User: The target is 2-hydroxychromene-2-carboxylate isomerase from Gammaproteobacteria.

Target sequence: MQQVDFYYDVVSPYSYLAAIQMESLAAETGVQVVWKPIFLGGLFKQLGNSAPLTNLPKKHYMLTQDLPRLARFYQVAYTRPDVFPANTLLVQRALAAAPVEQRPALSLKLYDFYWGQGQDVAPPEVAEALLGTDIAALGQTETAKATLKALTDELIERGGFGAPTLIWQDQLYFGADRVQLLKADLLATKG

Starting minibinder: SFEEEKEKYLKEFEEFLKKQGVPEKVRKKMIKRADKLGENDLEDMEEIMMQIFYMELMGLGEEEQ

In silico complex, binder last:
């Protein structure tokens, strides 16, 4: 069984568009997709590089044209959130604390709430409502903090620099529009 | 106090944003967003501020697509 590691943060709209492709990727290729939550704020702080110049026209294009277009193409909901960027640290920690097999369904609930419905995921009561009180509480533990940090560090050590990142056999596929290239590569090896 | 520590982080964040060349209108938006952070965020202030900075740009990770 081949394994693909999917690194993601709910704050990223393009990681949302990658996340909704993971079920079909697994079904069409037979790979096991391992969902690995990270915190982009921690990744960016650790990389410590000079940021690109502010690109407000690109941000406007992405939020108002590109993302709605991609959502239509993938047949998923998209609503510009009232709060952007959301502080996703609490929900990402809760996902890190969750049983690994539950991460896909829980993450898709958060993605739909934030990117589909446009609702903020930072309030603790949102984590409780969407993930359940037990998982939300686990997310506030020191173990959850350490797990999220370890996953974020793992991505950095593997050469990652953002989300979404998928990794297969030391090959990085960065961006929602790279999932189809990963699928093609996986099918070619079966071939 | 929390208010004193937060004010220190906000000042450092604004100095960082100026060094990065972020226009004043956008800096005020980012600072207003960071000012909403509470006592439970104190340990993680710098990482959350980096998320605000990079995601407001949107282009760091997505430009390579």
């Amino acid at each position: 069984m081949q394994q693909v590691d999917f690194y993601y943060d709910v704050v990223s709209p393009y990681s949302y568009l990658a996340a909704i492709q993971m079920e079909s990727l697994a079904a069409e290729t037979g790979v096991q997709v391992v969902w690995k939550p990270i915190f982009l704020g921690g990744l960016f702080k650790q990389l410590g590089n000079s940021a690109p110049l502010t690109n407000l026209p690109k941000k406007h294009y992405m939020l108002t044209q590109d993302l709605p277009r991609l959502a239509r193409f993938y047949q998923v909901a998209y609503t510009r959130p009232d709060v952007f960027p959301a502080n996703t640290l609490l929900v990402q920690r809760a996902l890190a604390a969750a049983p690994v097999e539950q991460r896909p369904a829980l993450s898709l609930k958060l993605y739909d709430f934030y990117w589909g419905q446009g609702q903020d995921v930072a309030p603790p009561e949102v984590a409780e409502a969407l993930l359940g009180t037990d998982i939300a509480a686990l997310g506030q533990t020191e173990t959850a903090k350490a797990t999220l940090k370890a996953l974020t560090d793992e991505l950095i050590e593997r050469g990652g620099f953002g989300a979404p990142t998928l990794i297969w056999q030391d090959q990085l596929y960065f961006g929602a529009d790279r999932v189809q290239l990963l699928k093609a590569d996986l099918l070619a090896t079966k071939g | 106090s929390f208010e004193e520590e937060k004010e220190k982080y906000l000042k450092e964040f604004e100095e960082f944003l100026k060094k990065q060349g972020v226009p004043e209108k956008v800096r005020k938006k980012m600072i207003k967003r960071a000012d909403k952070l509470g006592e439970n965020d104190l340990e993680d202030m710098e990482e959350i501020m980096m998320q605000i900075f990079y995601m407001e740009l949107m282009g760091l990770g997505e430009e390579e697509q």

All structures and binding effects here are computed rather than measured. How does the binder mutant E47Y/I48T/M55F fare?

Advisor: It is predicted to bind worse than the start, which remains the current lead. Phe55 adds contacts with target Leu40 and Phe44. However, Tyr47 removes a negative charge beside target Lys45, and Thr48 puts a polar group against target Phe39 and Leu89, possibly outweighing that gain.

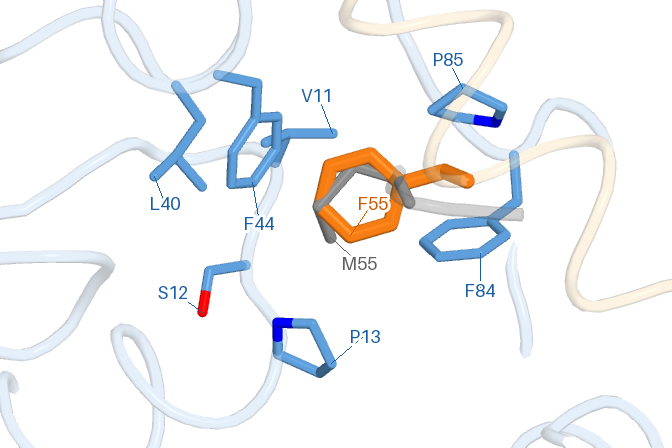
M55F near target Leu40, Phe44 and Phe84, with the old side chain gray, the new one orange and target residues blue. In every panel, a dashed line is a polar contact in that particular model; only those that persist from model to model count as bonds in the text.

User: What about E47K/E62R/Q65D?

Advisor: By the model, this mutant is far less likely to bind, and it cannot be placed reliably. Glu47 lies against target Lys45, so lysine there may be repelled. The other two positions have no stable contacts to lose.

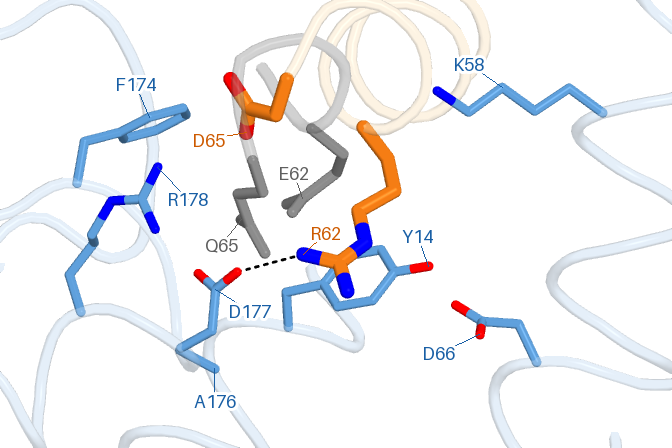
E62R and Q65D with target Lys58, Asp66 and Arg178.

User: And I48A/M58P/E64L?

Advisor: Predicted binding is worse. Ile48 rests against target Phe39, Asn87 and Leu89, whereas alanine only grazes the first two. Pro58 may also distort the binder's third helix, while position 64 stays unengaged.

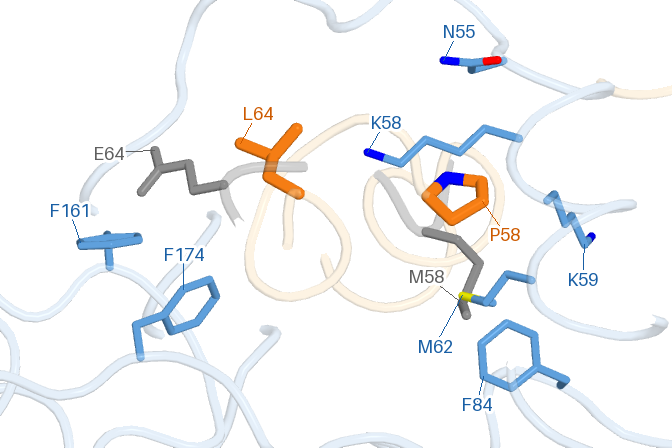
M58P and E64L with target Lys59, Met62 and Phe84.

User: What does R33Q/D41N/E62D do?

Advisor: It is predicted to bind much worse. Position 33 switches its hydrogen bond from the backbone of target Pro85 to that of Phe84, position 41 leaves target Asn87, and Asp62 meets target Phe174. The binder shifts, separating its Ile48 from target Leu89, but no single replacement can be blamed.

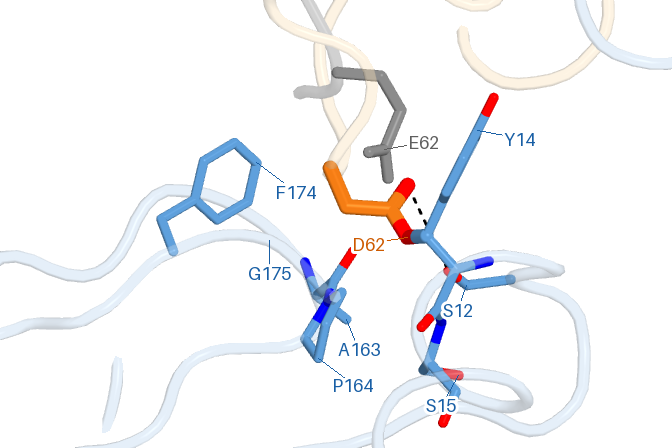
E62D near target Tyr14 and Phe174.

User: How about M50F/I52V/E64D?

Advisor: The model finds it less likely to bind. Phe50 reaches target Phe44, Val52 settles against target Pro85, and Asp64 remains free. Yet binder Gln51 loses its hydrogen bonds to target Asp9 and Thr88, which may cost more than the packing supplies.

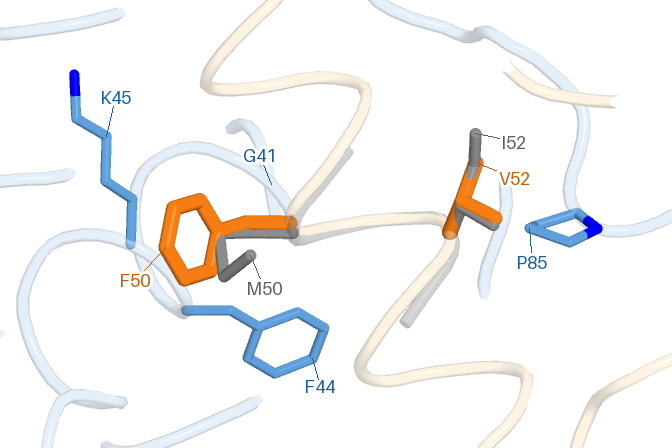
M50F and I52V beside target Phe44, Lys45 and Pro85.

User: What happens with Y9K/D41Y/E56G?

Advisor: This mutant is predicted to bind better and becomes the current lead. Where Asp41 only brushes target Asn87, Tyr41 covers Asn87, Leu89 and Leu90, plausibly burying hydrophobic surface. Gly56 eases away from target Pro85, and position 9 stays outside the interface. Binder Gln51 trades its hydrogen bond to target Asp9 for bonds to the Gly41 and Ala86 backbones. The replacements arrive together, so individual credit is uncertain.

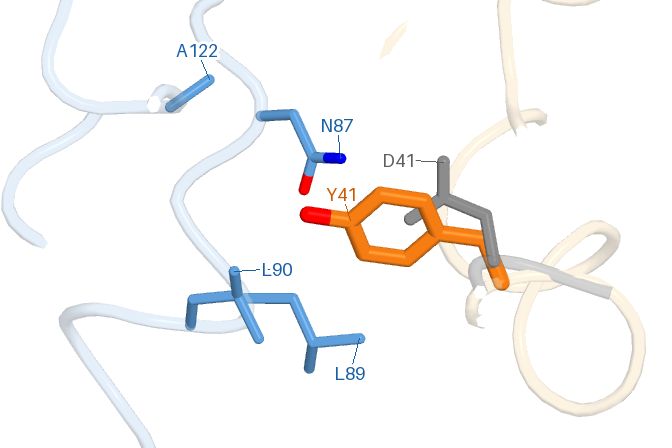
D41Y beside target Asn87, Leu89 and Leu90.

User: And R33Q/G59F/E64V on that background?

Advisor: Predicted binding is better again, making this the current lead. Gln33 keeps the hydrogen bond to the target's Pro85 backbone, while Phe59 and Val64 only skim target Phe84 and Leu56, respectively. These contacts do not explain the gain. R33Q also appears in a much poorer mutant, so its companions evidently matter.

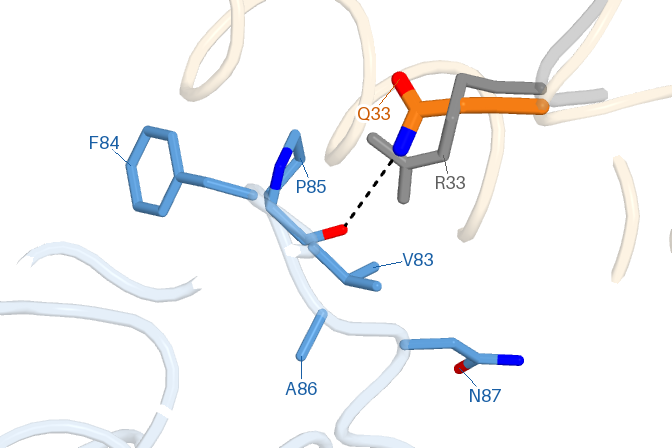
R33Q near target Phe84, Pro85 and Ala86.

User: How does Q33K/M55K/L60P compare?

Advisor: It is far less likely to bind, by the model, which finds no dependable placement. Met55 sits among target Val11, Phe44, Phe84 and Pro85, a hydrophobic pocket where burying lysine is probably costly. Pro60 removes a leucine that meets target Leu56 and may break the helix.

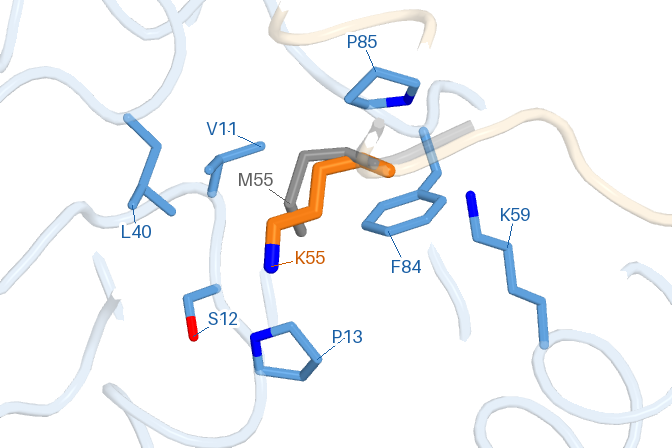
M55K with target Val11, Phe84 and Pro85.

User: What about Y41F/D44E/E62M?

Advisor: Binding is predicted to be far worse. Glu44 preserves the salt bridge to target Arg93, but Met62 cannot keep the one Glu62 now makes with target Arg80. The binder moves, with Phe41 leaving target Leu89 and Leu90, and Ile48 leaving target Phe39 and Leu89. Even conservative replacements can accompany a wider rearrangement.

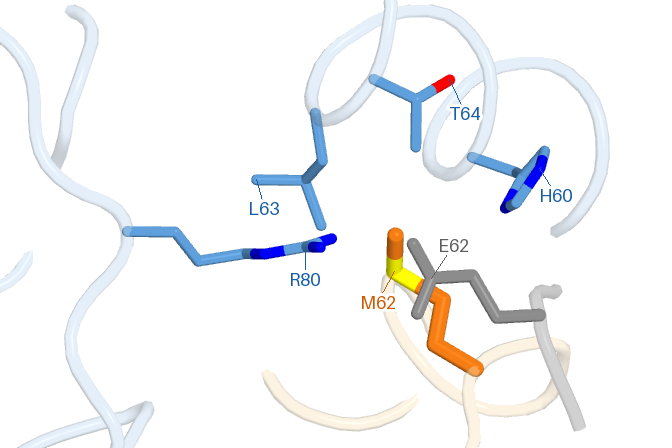
E62M near target His60, Leu63 and Arg80.

User: And M55F/G56E/M58P?

Advisor: This mutant is predicted to bind worse. Phe55 adds target Leu40 and Glu56 regains target Pro85, but Pro58 exchanges methionine's packing against target Met62 and Phe84 for Lys59 and Leu63. Binder Leu57 and Glu62 also lose packing, suggesting that proline disturbs the helix.

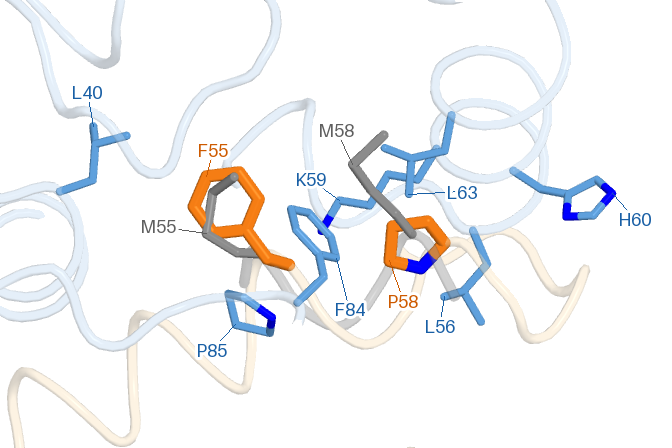
M55F and M58P with target Leu40, Lys59, Leu63 and Phe84.

User: What comes of Q33L/I48T/E62D?

Advisor: The model makes binding much less likely. Leucine's side chain cannot hydrogen-bond to target Pro85, and Thr48 loses target Leu89. Asp62 bonds to target His60 instead of pairing with Arg80, perhaps because it is too short.

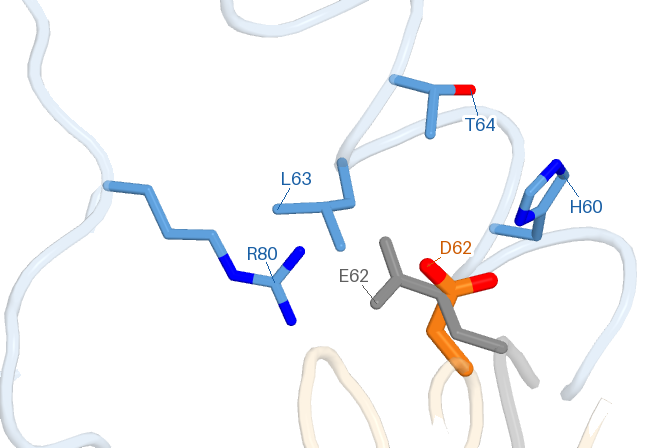
E62D beside target His60, Leu63 and Arg80.

User: How about Q33R/Y41D/M50E?

Advisor: It is predicted to bind worse. Arg33 retains the bond to target Pro85, and Glu50 still lies against target Gly41 and Lys45. Asp41 hydrogen-bonds to target Asn87 but gives up Leu89 and Leu90, the likeliest source of the decline.

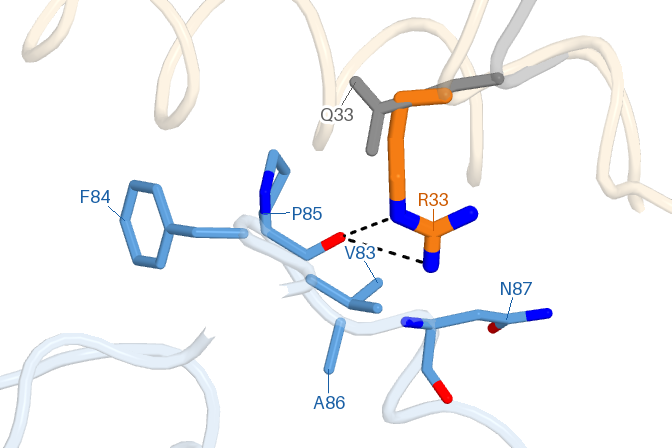
Q33R near target Val83 and Pro85.

User: What does Q33Y/Y41F/M55L do?

Advisor: Predicted binding is much worse. Each replacement keeps its predecessor's partners, so direct contacts do not explain the drop. Farther along the helix, binder Leu57, Met58 and Glu62 lose their packing against target Lys59, Met62 and Leu63, respectively.

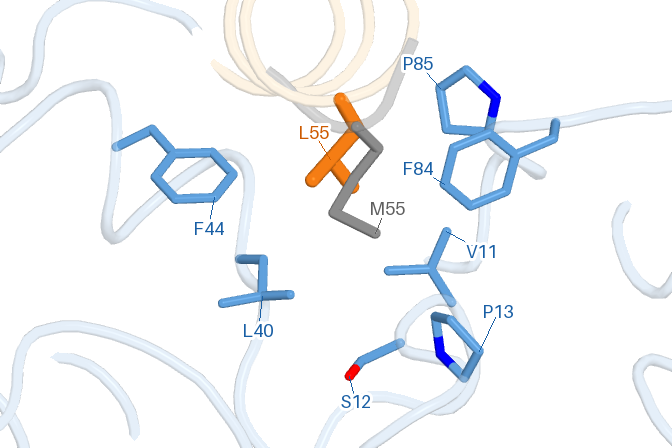
M55L among target Val11, Phe44, Phe84 and Pro85.

User: And Q33M/E47T/E62R?

Advisor: This one is less likely to bind, by the model. Met33 touches target Pro85 without the hydrogen bond, and the shorter Thr47 loses target Phe39 and Lys45. Arg62 rests against target His60, its reversed charge unable to pair with target Arg80.

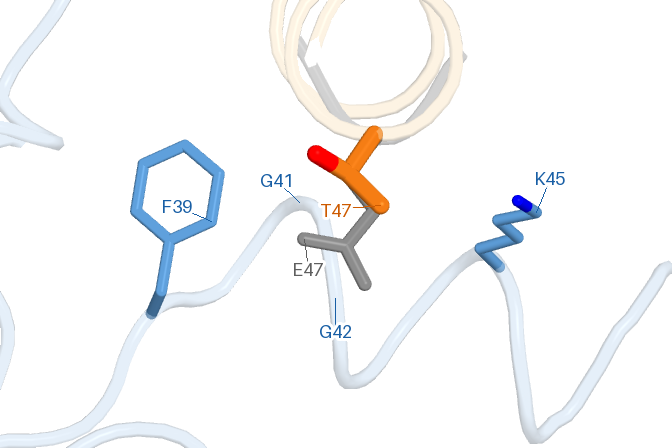
E47T near target Phe39, Gly42 and Lys45.

User: How does Y41L/D44S/L57Y fare?

Advisor: It is predicted to bind worse than the current lead. Leu41 keeps only target Leu90, Ser44 loses target Leu89 and reduces the Arg93 salt bridge to a hydrogen bond, and Tyr57 leaves target Leu53 and Lys59. The binder shifts, and its Glu62 parts from target Arg80.

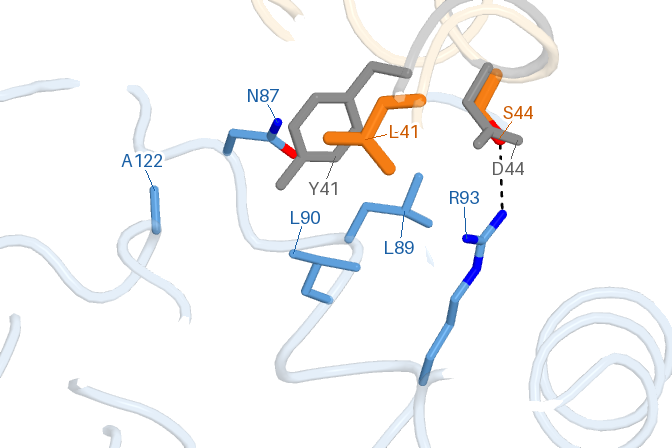
Y41L and D44S beside target Leu89, Leu90 and Arg93.

User: Which design is best overall?

Advisor: The current lead, carrying Y9K/R33Q/D41Y/E56G/G59F/E64V, is predicted to bind far better than the start, with a confidently modelled interface.

Its sequence: SFEEEKEKKLKEFEEFLKKQGVPEKVRKKMIKQADKLGENYLEDMEEIMMQIFYMGLMFLGEEVQ

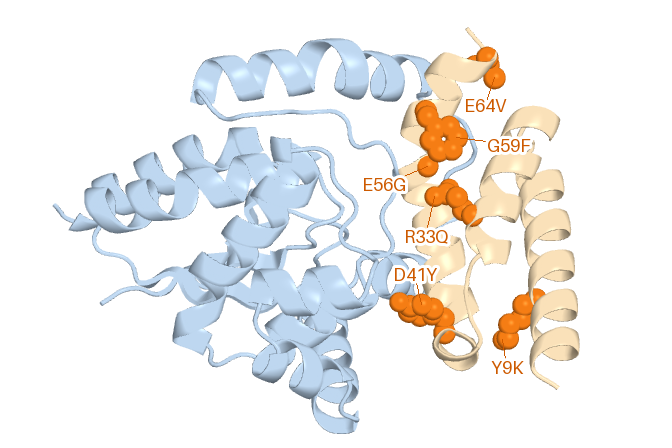
The whole final complex, with the target pale blue, the binder pale orange and side chains differing from the start as orange spheres.

User: What does this target want from a binder?

Advisor: The predictions favor a third helix with hydrophobic anchors, though no replacement is tested alone. Binder Tyr41 covers target Leu89 and Leu90, Ile48 meets target Phe39 and Leu89, Met55 fills the pocket around target Phe44 and Phe84, and Met58 reaches target Met62.

They also favor acidic binder residues: Asp44 at target Arg93, Glu46 and Glu47 at target Lys45, and Glu62 at target Arg80. Hydrogen-bonding side chains complete the interface, with Gln33 engaging the target's Pro85 backbone and Gln51 engaging target Gly41, Ala86 and Thr88.

The model disfavors mutants that put proline in this helix, place positive charge at 47, 55 or 62, or shrink 48. Extra contacts alone are not enough, since both Phe55 mutants gain packing yet are predicted to bind worse.